Q: The target is the FAD assembly factor SdhE from Methylomicrobium: MASQVLKNLKIYEVYIQYWDPDANDTFLLVGLRGWLHDHADELNVAQAKRLRATDEQVLQLVAQNYEETEDTVDLRLIAEIIKLRR

The starting binder is a nanobody: QVQLQESGGGLVQAGGSLRLSCAASGRTDSITFMGWFRKAPGKEREFVAAIRWSDGSTYYADSVKGRFAFSRDNAKNTVYLQMNSLKPEDTAVYYCVADAFDPSSDSPGGLYEYWGQGTQVTVSS

This is the structural model for those sequences.
Amino acid sequence: MASQVLKNLKIYEVYIQYWDPDANDTFLLVGLRGWLHDHADELNVAQAKRLRATDEQVLQLVAQNYEETEDTVDLRLIAEIIKLRR
Amino acid sequence: QVQLQESGGGLVQAGGSLRLSCAASGRTDSITFMGWFRKAPGKEREFVAAIRWSDGSTYYADSVKGRFAFSRDNAKNTVYLQMNSLKPEDTAVYYCVADAFDPSSDSPGGLYEYWGQGTQVTVSS
């Protein structure tokens, strides 16, 4: 069975790859990324590289969407979580 | 499952203060984030503030930074939004929201989101 951390990494990748400002939930994507932060030590080296690659996509999306709106607030909160260190 | 109950709304003059409360009950040990959103007539719902449960980090919309403070009382499963220097544009129904993790759920990533019914804040000029 796939570990919970791998399952949640895959979901995060899909949500960011197909990010749609008109279909975003308010906090669920933020909660998912926060959960991954708290469980990051369960990722292997390859999975950690995947997480960082997806985080870079978030940062690019934030840079492309300069105004804070309901549609982009989750990306901005995820960017703040990316800055956290354990 | 988590139930949220907001309180503390009301009518206040511009420049005044209010303190909103949101009491959580049910499976509160599963909460990962809590936050506040607001909805004014004719406007889309707007993010106000959030707190990350694991480390207490707080986040604010630019429109409220320096005026609003989000805090929690872990012993009572209650969060507060202290609203100072209120302006008429802060008039809205304020909603408490909580995300919770349940790995047995069928939701994506094991995460659910729960909303309160809202409390009205009216700021008169």

How does it sit?

A: It lies across a mostly helical surface. Numbering sequentially along each chain, binder residues F37, F47, A50, V97, D99 and E113 surround the target's loop residue F27. Binder F33 and L111 cover the helix around target G31, while R52 and S54 in CDR2 engage target D38. All structures and outcomes here are computed, with none measured in an assay.

Q: What does the mutation R52I do?

A: R52 forms a salt bridge with target D38 and a hydrogen bond to the G34 backbone. The mutant is less likely to bind, by the model, and has no reliable placement. Isoleucine can make neither interaction, which probably explains the loss.

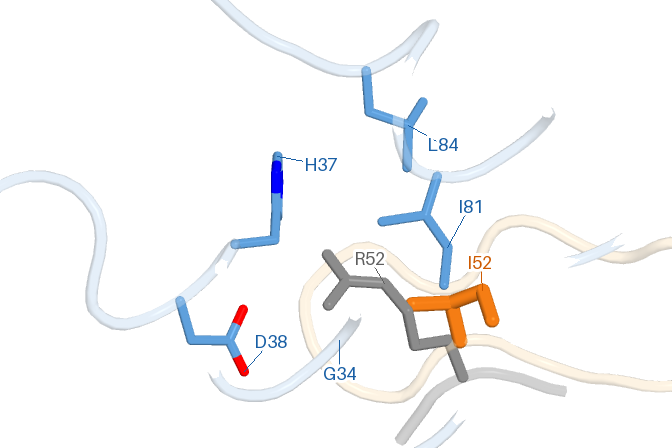
R52I near target G34, H37 and D38, with the old side chain gray, the new one orange and target residues blue. The close-ups each come from a single predicted structure, whose polar contacts are dashed; only those that persist from model to model count as bonds in the text.

Q: What about D55N, D99S and L111S together?

A: D55 grazes target L84. In CDR3, D99 touches target F27 and hydrogen-bonds to the L28 backbone, and L111 rests on target G31 and L32. Predicted affinity falls. N55 still grazes L84, S99 keeps F27 without the bond, and S111 meets L28 instead. Either serine could be responsible, through lost bonding or lost hydrophobic cover.

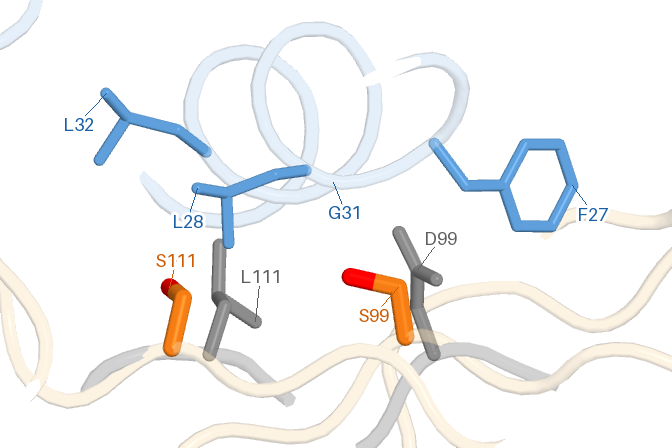
D99S and L111S beside target F27, L28, G31 and L32.

Q: And D99Y alone, at that contact with target F27 and L28?

A: It is predicted to impair binding. Tyrosine touches F27 but loses the hydrogen bond, and binder R52 and E113 also lose their bonds to the target backbone. The ring may be too bulky here.

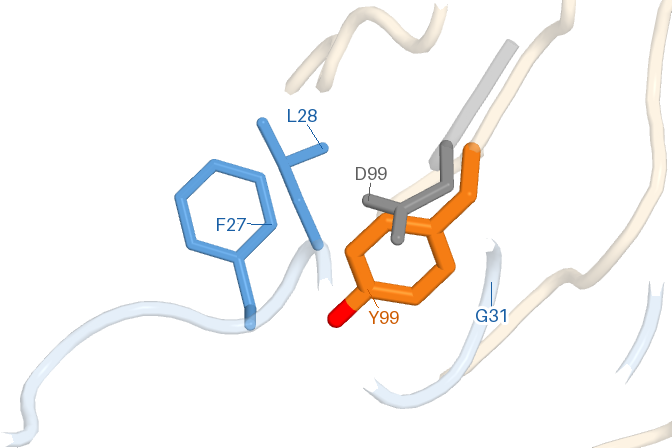
D99Y beside target F27, L28 and G31.

Q: How do R52E, S54L and L111R fare?

A: R52 and S54 both bond to target D38, and L111 covers target G31 and L32. This mutant is far inferior by the score, with no dependable pose. Glutamate might repel D38 and arginine might bury a charge, but their effects cannot be separated.

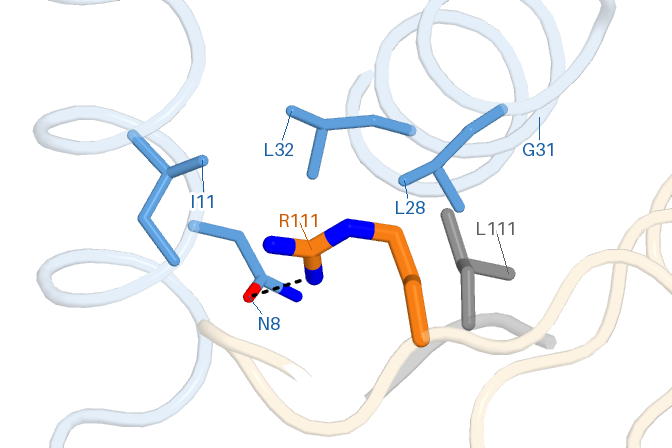
L111R near target N8, L28, G31 and L32.

Q: What if S54G removes the hydroxyl that bonds to target D38?

A: That is predicted to be tolerated, though without a gain, so the starting design remains the running best. Glycine makes no lasting contact, suggesting that this hydrogen bond is dispensable.

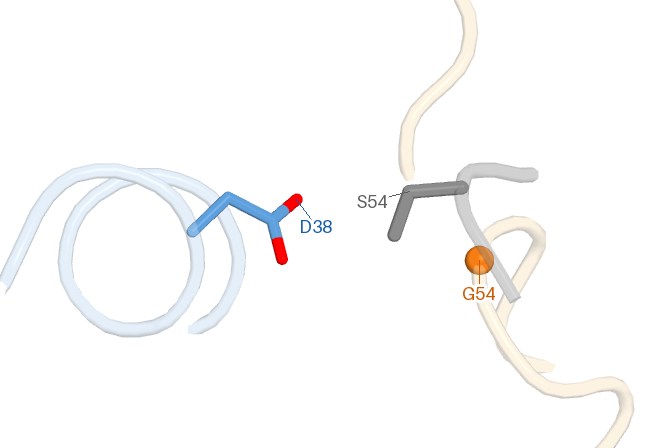
S54G beside target D38.

Q: What happens with F101E?

A: F101, in CDR3, lies against target Q4 and W35. Predicted affinity is about unchanged. Glutamate still reaches W35, so an aromatic ring seems unnecessary here.

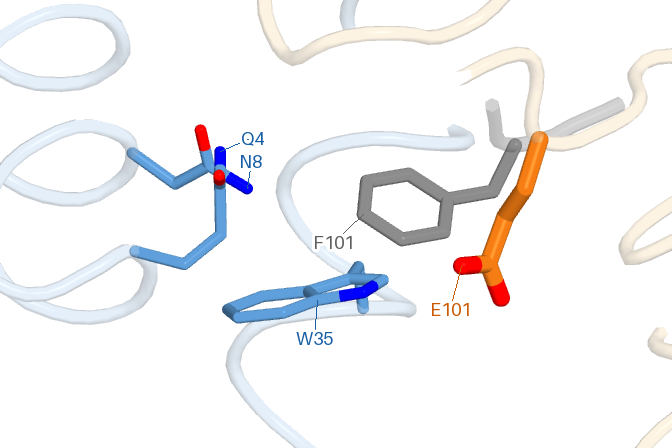
F101E near target Q4, N8 and W35.

Q: And F33Y, S57Y and G109L?

A: F33, in CDR1, contacts target V30, G31 and I81. S57 brushes target L84, and the G109 backbone hydrogen-bonds to target N8. The combination is predicted to be severely damaging, and no convincing complex emerges. All three residues grow, so crowding is plausible, but no single cause is isolated.

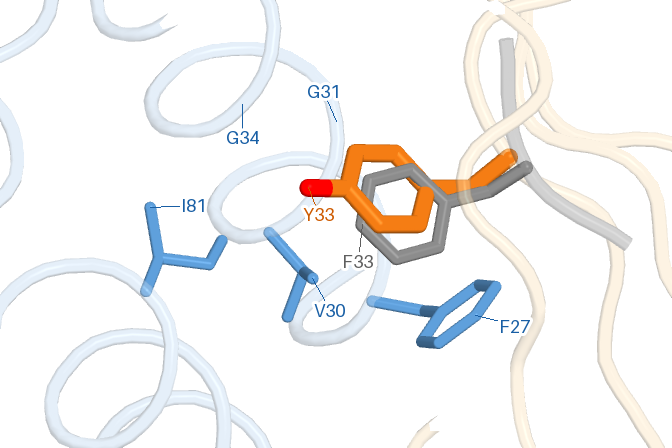
F33Y among target F27, V30, G31 and I81.

Q: What does G109A do, where the backbone bonds to target N8?

A: The mutant is about as likely to bind as the running best, by the model. Alanine keeps the bond, so there appears to be room for a methyl group.

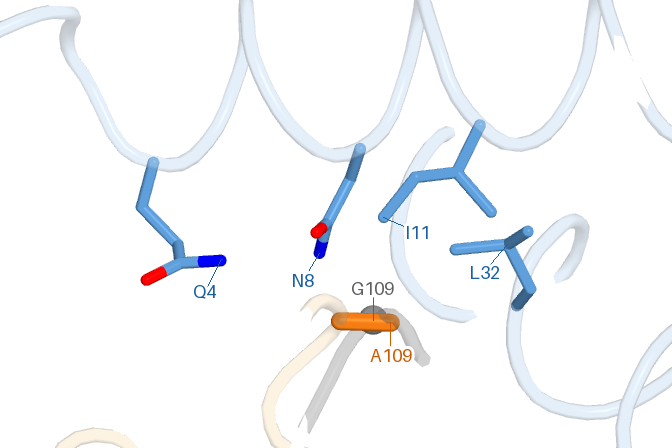
G109A near target Q4, N8, I11 and L32.

Q: What about M34R, F101V and L111W?

A: M34 only skims target F27, F101 meets target Q4 and W35, and L111 covers target G31 and L32. Predicted affinity falls. R34 and V101 make no stable contacts, while W111 extends to target N8 and W35. Binder E113 loses its bond to the F27 backbone and binder F47 leaves F27, which may outweigh the tryptophan's wider reach.

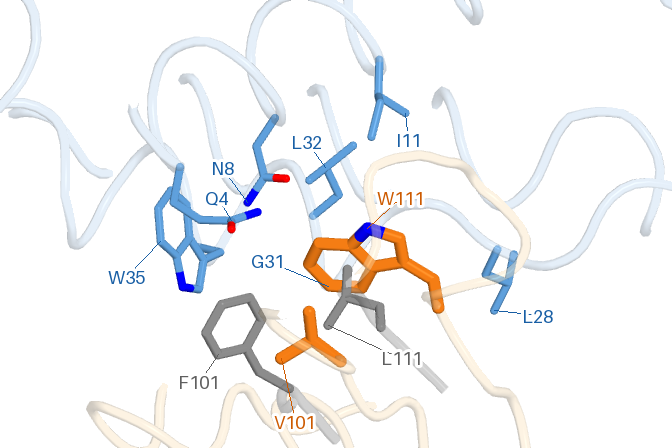
L111W and F101V near target Q4, N8, L32 and W35.

Q: And L111T alone, over target G31 and L32?

A: It is inferior by the score. Threonine hardly reaches target L28 and L32, and binder F47 loses target F27. This nonpolar patch probably needs a longer, more hydrophobic side chain.

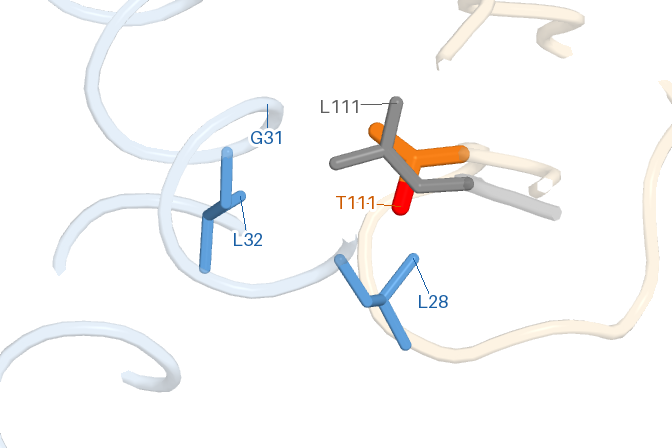
L111T beside target L28, G31 and L32.

Q: How do A50N, Y59W and L111M turn out?

A: A50 sits against target F27, Y59 against target L77 and E80, and L111 against target G31 and L32. Predicted affinity falls sharply, and the binder's position becomes uncertain. Asparagine may be too polar beside F27, or tryptophan too large, though there are no reliable contacts to confirm either.

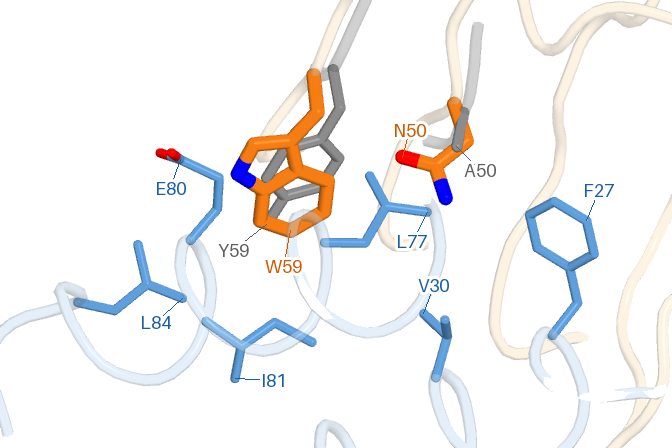
Y59W and A50N near target F27, V30, L77 and E80.

Q: What of F33G, R52D and P108W?

A: F33 covers target V30, G31 and I81, R52 holds target G34 and D38, and P108 lightly touches target I11 and Y15. The mutant is much less likely to bind, by the model, which cannot place it confidently. Removing a hydrophobic ring and facing D38 with another acid could both contribute.

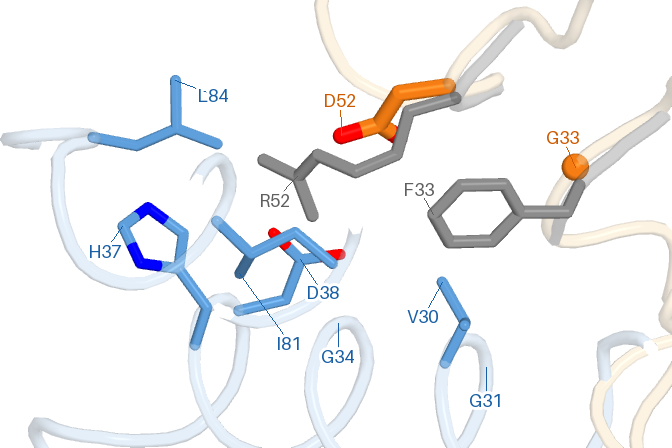
R52D and F33G, with the mutant laid onto the earlier design's pose, near target V30, G31, D38 and I81.

Q: And S54A, P103L and G109P?

A: S54 bonds to target D38, P103 grazes target Q4, and the G109 backbone bonds to target N8. These mutations are predicted to impair binding greatly, leaving no trustworthy pose. Since position 54 tolerates glycine, the new proline is a likelier suspect than the alanine: it restricts the backbone and lacks an amide hydrogen. P103L may also matter.

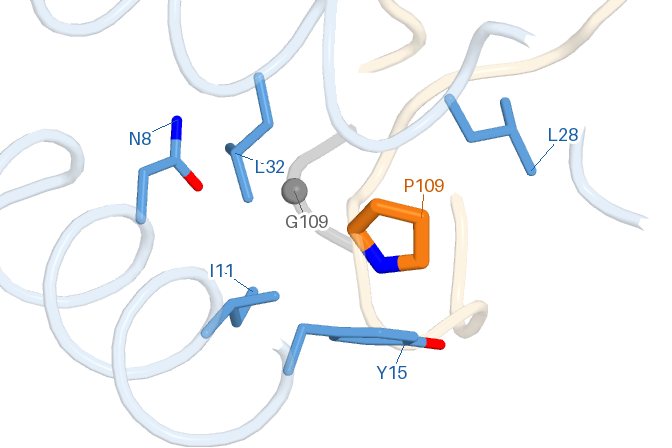
G109P near target N8, I11 and Y15.

Q: What does E113V do?

A: E113, in CDR3, lies along target T26, F27 and L28 and hydrogen-bonds to the F27 backbone. The mutation is predicted to improve binding, and this mutant becomes the running best. Valine keeps F27 and L28 without the bond. Binder F37 gains target V73, binder R45 gains target E70, and binder D99 bonds to the target's G31 backbone, although binder F47 loses F27 and binder R52 loses its bond to target G34. A compact nonpolar group probably suits F27 and L28 better than a charged one.

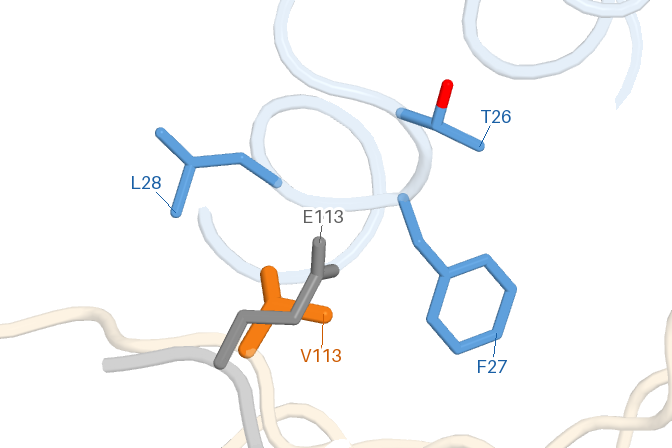
E113V beside target T26, F27 and L28.

Q: With V113 in place, what about D106S, L111I and Y112E?

A: D106 has no persistent contact, L111 covers target G31 and L32, and Y112 brushes target L28. Predicted affinity rises, and all three mutations join the running best. I111 touches target L28, G31, L32 and W35, while S106 and E112 hold no steady contacts. Isoleucine's broader hydrophobic fit is a plausible reason, but no mutant isolates it.

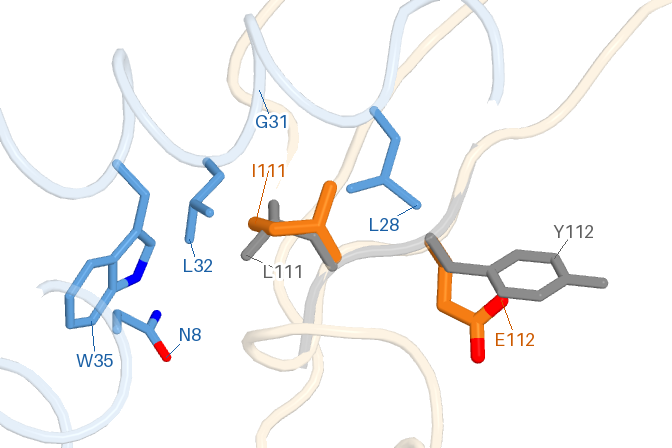
L111I and Y112E near target L28, G31, L32 and W35.

Q: What follows from Y59Q, F101N and I111M?

A: Y59 rests on target L77 and E80, F101 on target Q4 and W35, and I111 on the target patch from L28 to W35. The mutant is far inferior to the running best by the score. The binder shifts: Q59 meets target F27 and V30 and bonds to the F27 backbone, N101 loses steady contact, and M111 moves to target R76. Changing several hydrophobic contacts at once may unseat the original pose.

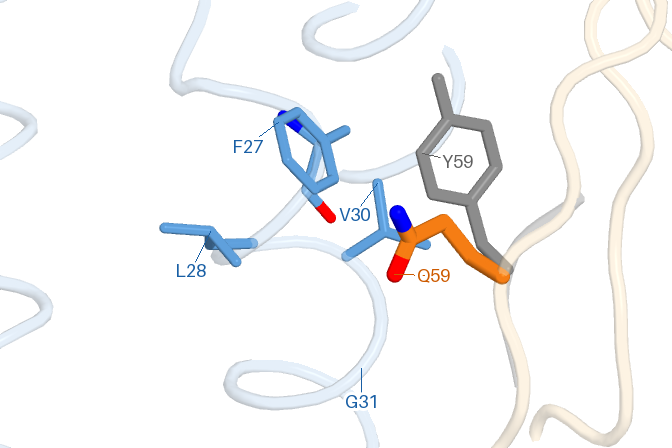
Y59Q, with the old binder laid onto the new pose, near target F27, L28, V30 and G31.

Q: Which design is best overall?

A: The one carrying D106S, L111I, Y112E and E113V, which has a confidently predicted interface and is far superior to the start by the score: QVQLQESGGGLVQAGGSLRLSCAASGRTDSITFMGWFRKAPGKEREFVAAIRWSDGSTYYADSVKGRFAFSRDNAKNTVYLQMNSLKPEDTAVYYCVADAFDPSSSSPGGIEVYWGQGTQVTVSS

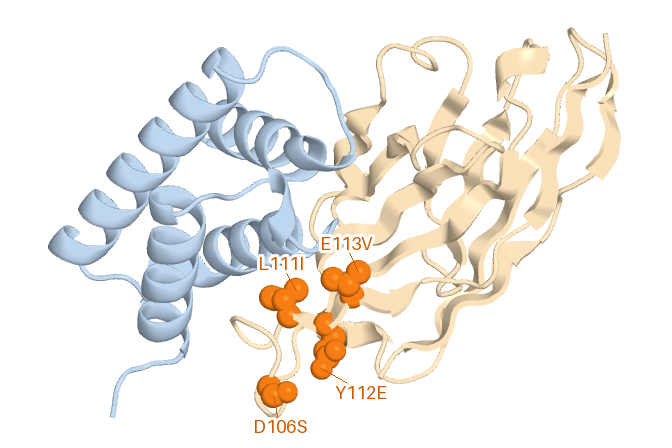
The final complex, with the target pale blue, the binder pale orange and side chains that differ from the start as orange spheres.

Q: What does this target want from a binder?

A: The predictions favor hydrophobic cover for target F27 and the adjoining helix. Binder F33, F37, A50, V97 and a compact V113 surround F27, while a branched aliphatic residue at 111 covers target G31 and L32. Binder F47 and Y59 cover the helix around target L77. Among polar contacts, the predictions favor arginine at binder 52 facing target D38, and aspartate at 99 bonding to the target backbone. Glycine or alanine at 109 preserves the bond to target N8, and binder positions 54 and 101 allow some variation.

They disfavor losing the positive charge at 52, a bulky ring at 99 and a small polar residue at 111. Replacing binder F33 or Y59, or putting leucine or proline at 109, also looks risky, though that evidence comes only from combined mutations.